Tuning a minibinder against a Mur ligase domain protein

The target was a Mur ligase C-terminal domain-containing protein from Methanomicrobia, possibly a single domain of it. Its site combined helices, strands and connecting loops, with a mix of nonpolar and charged side chains.

Target sequence: MSTEFCKNSLEAAFCAVLSLGIPPEEINTTISAVGGRMKLEELKGRFLIDNSNSGTKLKFIGEITEMAREIPEKMILIVGEESEYVCEGVSMEGLQKVVEQRASDFVEILIVGEGFKQKIKGKNVFFSDRLDTALEKAVNDSKDGFVIVSNVKTWR

The starting binder, 64 residues with two helices: MSKRERKFKRIKYKLMILDADYFKEEILQEMASRGFSKEEQEKVASAFDSYIERLEKEMEKELQ

Here is the predicted structure of the unmutated complex.
């Protein structure tokens, strides 16, 4: 149902755009990069808001956080990138701003990416090389009912 | 349904709506870069808005 529902959303948009002459392969590439990626899952009793994908951006964190406030539980943020992109993946300045702006919203902020370790500062900030390692730490540092917000730029 | 299940469903629908809204933005930017008219862009935007409205109504029904 939910997978079919997401496909129906993309199909409607896809059909509208095709009627205007945009080639399907160009639309498919854009859709694969962005659409149908935000998910809500349960991870060992925690609510996982999974927005870790190739199309994720730091700007989404604020809106996801506002939405997650309806859950009266403590939250952990996982943010960063898993690729070895040069500076154009996730900006160092943008990431530092997220840490500064969101420190009070989260019990801890887990940053994925080796290049960030010595340059990003914060009391409740921790670092991991990979998303899966960060997810394991978030589970270990939390309890049943916590919200984990995952917003890591990945290959796929 | 329980409080937990209600919160889970509400967040699920809000994430679907947010994702659709971001996708709408990406498609409209692509259309603009290709020189599609404002009328054509508004037609596509309207299709996305109709879909989002259906999701909102579905969420309301599911949460009653």
């Amino acid at each position: 149902m939910s997978t079919e529902f997401c496909k129906n959303s993309l199909e409607a948009a896809f059909c509208a755009v095709l009627s205007l002459g945009i080639p399907p392969e160009e639309i498919n590439t854009t859709i694969s990069a962005v659409g149908g990626r935000m998910k809500l899952e349960e991870l060992k009793g925690r609510f996982l808001i999974d927005n870790s994908n190739s199309g994720t951006k730091l700007k989404f964190i604020g809106e996801i956080t506002e939405m997650a406030r309806e859950i009266p539980e403590k939250m952990i943020l996982i943010v960063g990138e898993e690729s070895e992109y040069v500076c154009e993946g996730v900006s160092m300045e943008g990431l530092q701003k997220v840490v500064e702006q969101r420190a009070s919203d989260f019990v801890e902020i887990l940053i994925v990416g080796e290049g960030f370790k010595q340059k990003i500062k914060g009391k409740n900030v921790f670092f991991s090389d990979r998303l899966d390692t960060a997810l394991e730490k978030a589970v270990n540092d939390s309890k049943d009912g916590f919200v984990i917000v995952s917003n890591v730029k990945t290959w796929r | 349904m329980s409080k937990r299940e209600r919160k889970f469903k509400r967040i699920k629908y809000k994430l679907m709506i947010l994702d659709a809204d971001y996708f709408k933005e990406e498609i409209l930017q692509e259309m603009a870069s290709r020189g599609f008219s404002k009328e054509e862009q508004e037609k596509v935007a309207s299709a996305f808005d109709s879909y989002i409205e259906r999701l909102e109504k579905e969420m309301e029904k599911e949460l009653q």

Every structure and binding outcome here came from computation rather than experiment. Each variant was built on the best design so far, called the baseline, and compared with it. Substitutions always refer to the binder, and target residues are marked as such.

At the start, the binder's first helix formed the interface. Its F8, I11 and L15 lay against target L40, while F23 reached target L10 and I31. Binder R10 and K14 formed salt bridges with target E70.

The R4K/E26K variant's predicted engagement with the target remained about steady. In the first helix, R4 had hydrogen-bonded to the backbone of target G45, whereas K4 formed salt bridges with target E42 and D144. Position 26, previously just grazing target K57, now met target V34 but brought a positive charge near target K59. The binder shifted, and gains and losses may have cancelled. Neither substitution was kept.

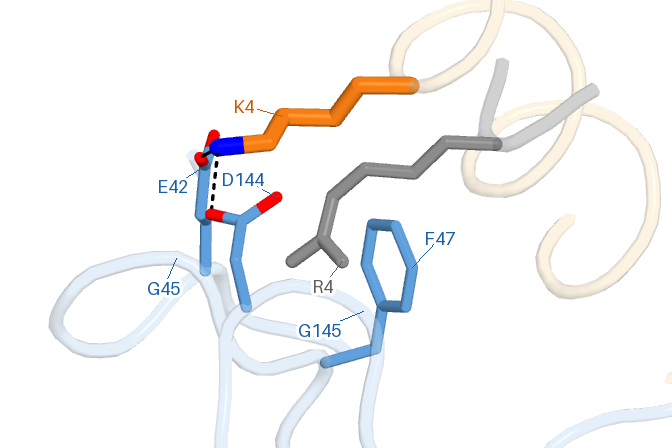
R4K, with the old side chain gray, the new one orange, and target E42, G45, F47 and D144 blue. In every panel, a dashed line is a polar contact in that particular model; the description keeps to bonds found in a majority of the models.

I27V left an about equally good binder in the prediction and was set aside. Neither isoleucine nor the smaller valine made a lasting target contact from this first-helix position, so there was probably little to lose by trimming it.

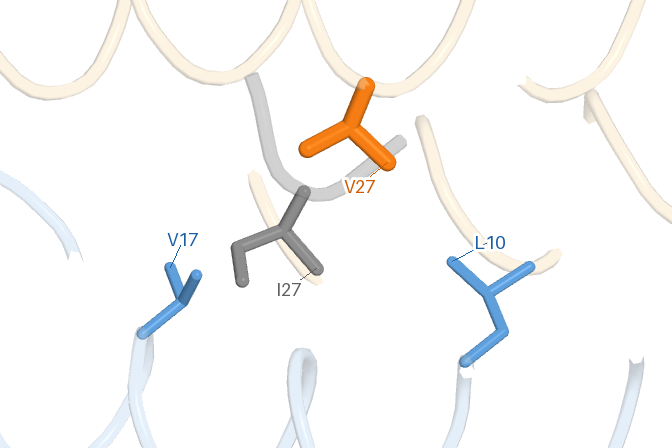
I27V with target L10 and V17.

Under K14R/F23L/I27M/F36V, predicted affinity held roughly steady. R14 preserved the salt bridge to target E70 and the contact with target M67. Position 23 exchanged target L10 and I31 for target V34, the longer M27 reached target V17, and loop position 36 stayed clear of the interface. Nonpolar contact seemed mainly to have been redistributed, and the baseline was unchanged.

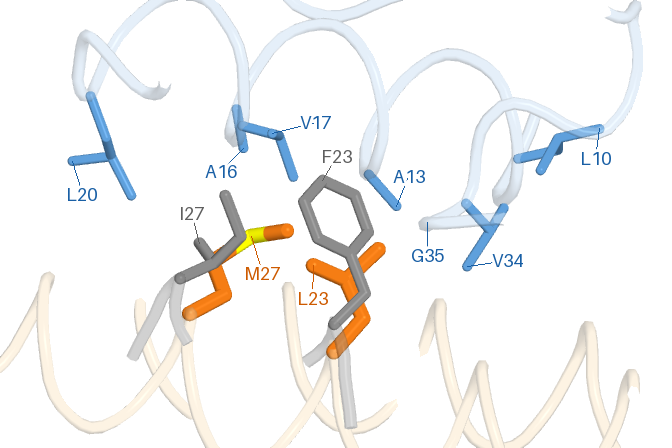
F23L/I27M with target L10, V17 and V34.

The M16A/Y22I/E26V/E58D variant was expected to engage the target about as well as the baseline and was not kept. In a shifted pose, I22 retained the tyrosine's contact with target F60 but lost target M38 and the hydrogen bond to target E63, suggesting that this bond was dispensable. The other substituted positions had little or no target contact before or after.

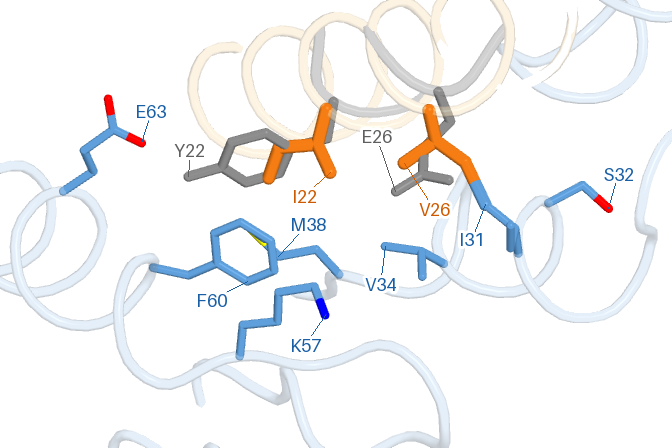
Y22I/E26V with target M38, K57, F60 and E63.

I27F/E42D made the design a stronger predicted binder and became the baseline. Where isoleucine had found no stable partner, F27 settled among target A13, V17, I27, T30 and I31. The binder moved, and D19 gained a hydrogen bond to the backbone of target M38. A large aromatic ring suits such a mostly nonpolar patch between helices. Since binder position 42 stayed off the interface, F27 was the likelier cause, though it was not tested alone.

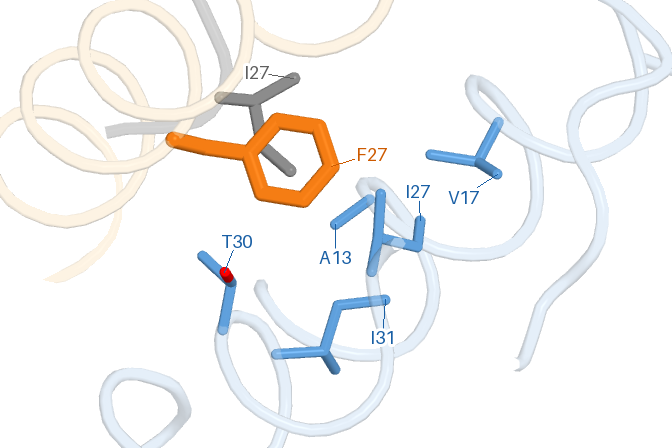
I27F with target A13, V17, I27, T30 and I31.

Under R4H/D19Q/K43F/Y51H, computed affinity went up, and all four were carried forward. In the baseline pose, R4 had salt bridges to target E42 and D144; H4 instead hydrogen-bonded to target E42 and stayed against target F47. Q19 lost the aspartate's hydrogen bond to target M38. On the second helix, position 43 moved from target L20 to target A16, and H51 only brushed a surface where tyrosine had packed and hydrogen-bonded. The pose shifted again, and these thinner contacts did not explain the gain.

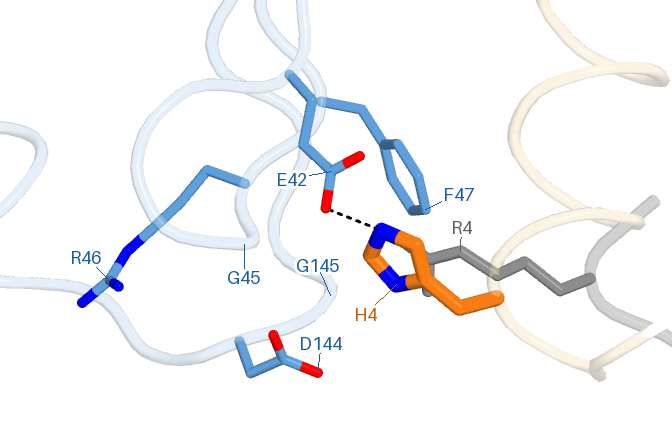
R4H with target E42, G45, F47 and D144.

The Y22L/R54D variant's modelled engagement intensified, making it the baseline. Y22 had rested against target K59 and F60, while L22 lay against target F60 and E63. Position 54 had no persistent contact in either form, but nearby F48 and H51 now packed against target S9. The compact leucine may have let the helices seat better, although the charge reversal could also have contributed.

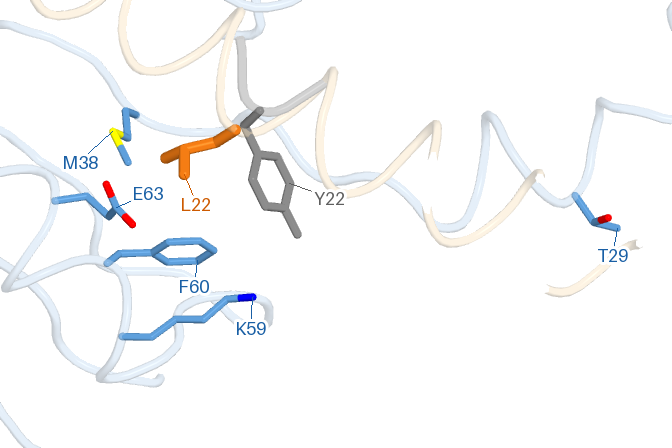
Y22L with target K59, F60 and E63.

E62K left predicted binding about as good as before and was not retained. Near the end of the second helix, neither side chain held on to the target, which probably explains why reversing the charge mattered so little.

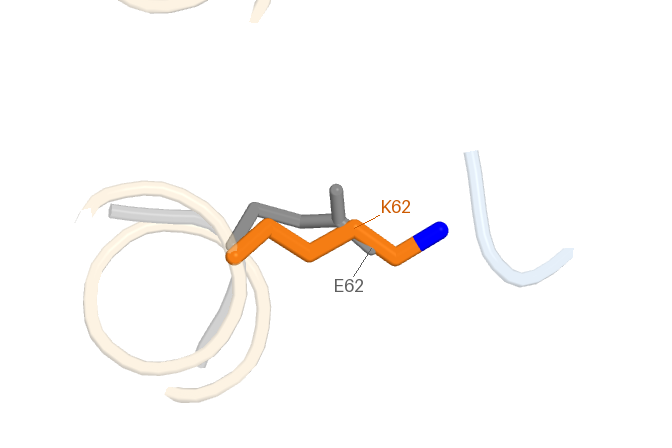
E62K, with no target residue near enough to draw.

Under H4N/K12R/R34P/E40R, predicted affinity went down, so the baseline stood. N4 lost the hydrogen bond to target E42 and most of the histidine's packing. R12 let go of target F5, P34 lost hydrogen bonds to target E26, T29 and T30, and R40 lost target L20. Proline can also disrupt a helix. With losses at every substituted position, none could be blamed alone.

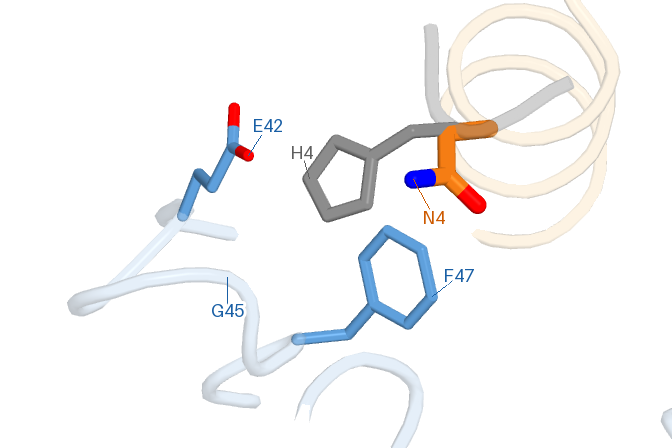
H4N with target E42, G45 and F47.

The E30I variant was predicted to engage the target more strongly and became the baseline. In the first helix, both glutamate and isoleucine lay against target T30. Elsewhere, L15 traded target F5 for target M38 and K39, and Q19 gained a hydrogen bond to the backbone of target G35. Isoleucine is less costly to shield from water than a carboxylate, which may have helped alongside these adjustments.

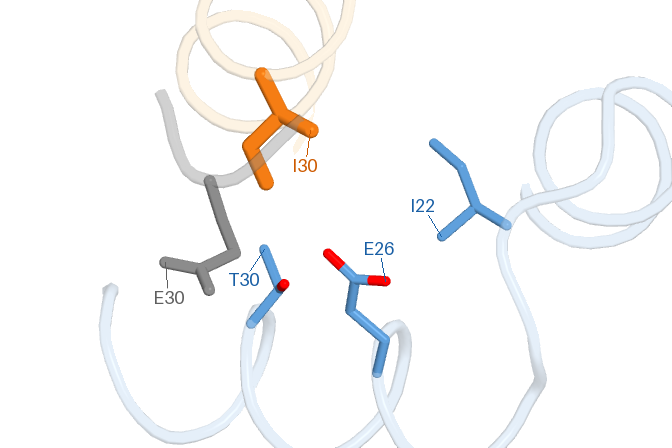
E30I with target I22, E26 and T30.

I11Y/K12L/F27A/D54I left a weaker predicted binder and was discarded. Y11 added a hydrogen bond to the backbone of target I71, and L12 leaned on target L40. However, A27 lost all of the ring's contacts with target F14, V17, I27, T30 and I31, and I54 lost a hydrogen bond that D54 had by then formed with target S9. Vacating the nonpolar patch was a plausible main cost, though it was not isolated.

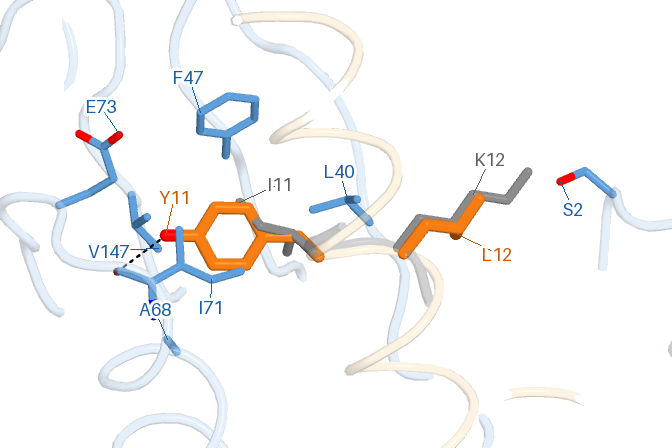
I11Y/K12L with target L40, F47, A68 and I71.

Under Q19N/H51L, expected affinity fell, and neither substitution was kept. Q19 had hydrogen-bonded to the backbone at target G35 and M38, but the shorter asparagine reached only the latter. H51, by now well seated, had hydrogen-bonded to target S9 and the backbone of target L10. Leucine touched both but could not form those bonds, and it lost target C6. Reach and polarity may both have mattered.

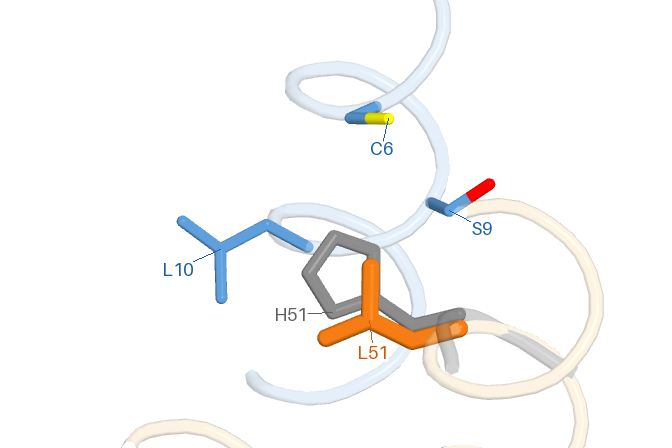
H51L with target C6, S9 and L10.

The F8Y/L55A variant's computed engagement stayed about level, leaving the baseline in place. Y8 kept the ring against target L40, E42 and F47, with no new hydrogen bond from its hydroxyl. A55 largely withdrew from target C6, and D54 lost its bond to target S9, suggesting some tolerance at this end of the second helix.

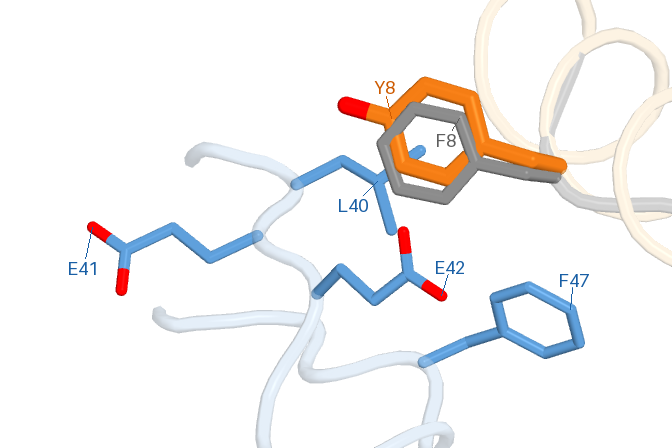
F8Y with target L40, E41, E42 and F47.

L15T left a far weaker binder in the prediction and was rejected. From the middle of the first helix, leucine had spanned target M38, K39, L40, I49 and M67. Threonine reached only target M38 and K39, and binder D21 ended up near the like charge of target E63. Being shorter, polar and less suited to a helix, threonine probably left this hydrophobic surface poorly covered.

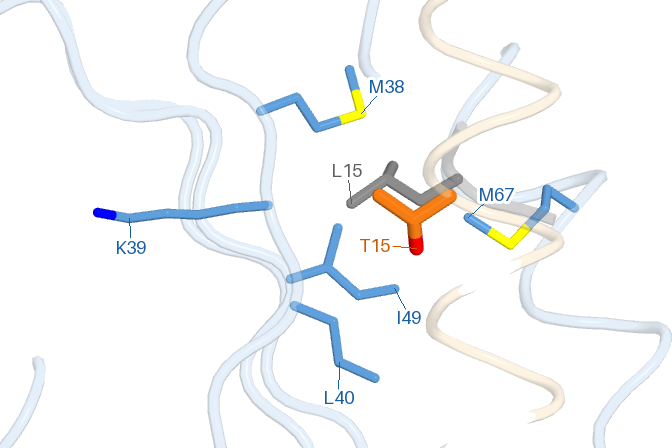
L15T with target M38, K39, L40, I49 and M67.

Under I11L/K14G/M31L/F36H, modelled affinity rose, and the set entered the baseline. L11 kept target L40, F47 and I71 while exchanging target I49 for target A68. L31 pressed against target L20 and I22, which methionine had only skimmed, and H36 in the loop added a hydrogen bond to the backbone of target L20. G14 gave up the salt bridge to target E70. The new contacts may have outweighed that loss, so glycine itself need not have helped.

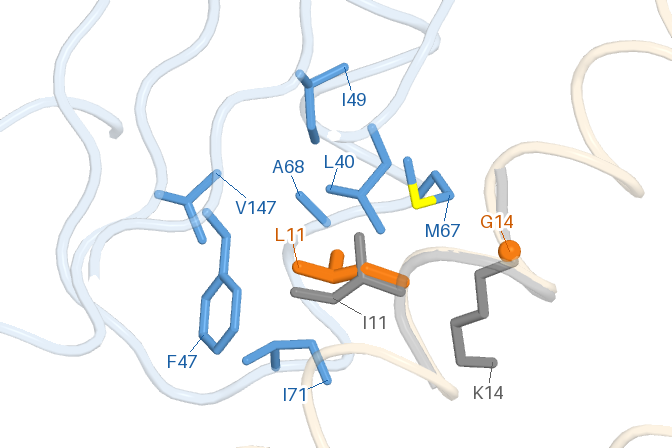
I11L/K14G with target L40, F47, M67, A68 and I71.

The Y13R/E26Y/R34M/E62F variant's predicted engagement faded sharply, and it was dropped. Positions 13 and 62 remained off the interface, and Y26 touched target T30 and V34 as glutamate had. M34 lost the arginine's salt bridge to target E26, while F27 lost target I31 and H51 lost a hydrogen bond to the backbone of target C6. These losses may have contributed, but did not clearly account for so large a fall.

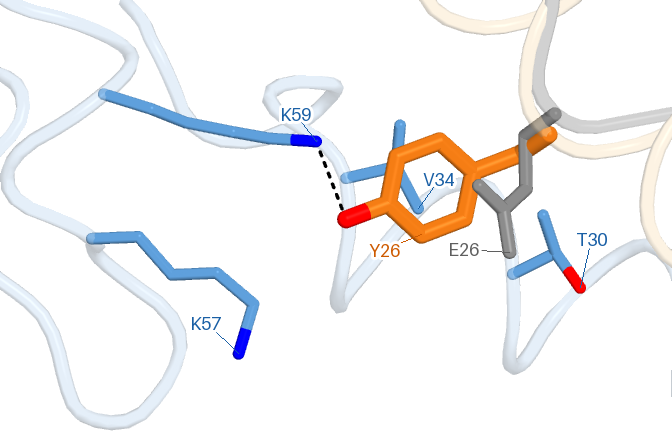
E26Y with target T30, V34, K57 and K59.

The best design was therefore the baseline established by I11L/K14G/M31L/F36H, which also carried I27F/E42D, R4H/D19Q/K43F/Y51H, Y22L/R54D and E30I. It was predicted to bind far better than the start, with a confidently modelled interface.

Final sequence: MSKHERKFKRLKYGLMILQADLFKEEFLQILASRGHSKEEQDFVASAFDSHIEDLEKEMEKELQ

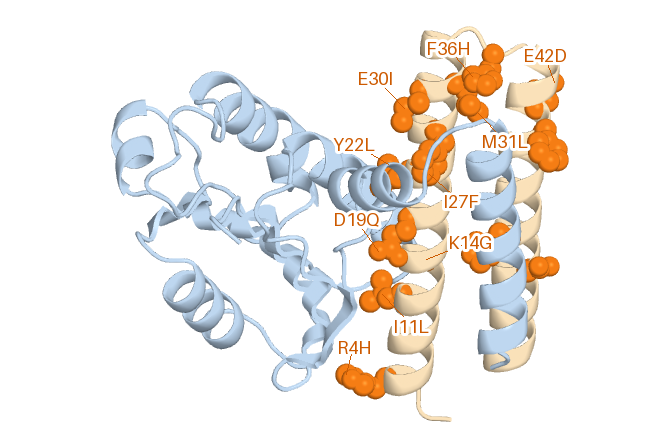
The final complex, with the target pale blue, the binder pale orange and side chains that differ from the start as orange spheres.

Overall, the predictions favored a long nonpolar face on the first helix. This meant an aromatic ring at 8 and an aliphatic side chain at 11 against target L40 and F47, and leucine at 22 beside target F60. Further along, they favored phenylalanine at 27 among target F14, V17 and I31, with isoleucine at 30 and leucine at 31 by target I22. Single substitutions gave the clearest support to I30 and to L15, which covered target M38, L40 and M67. On the second helix, F43, V44 and F48 extended the nonpolar face over target A16 and V17.

The favored polar residues had specific partners, although their evidence came from grouped substitutions: H4 with target E42, Q19 with the backbone of target G35 and M38, R34 with target E26, H36 with the backbone of target L20, and H51 with target S9. The predictions argued most directly against a small polar residue at 15. They also disfavored combinations that put alanine at 27, removed arginine from 34, or shortened Q19 while making position 51 nonpolar.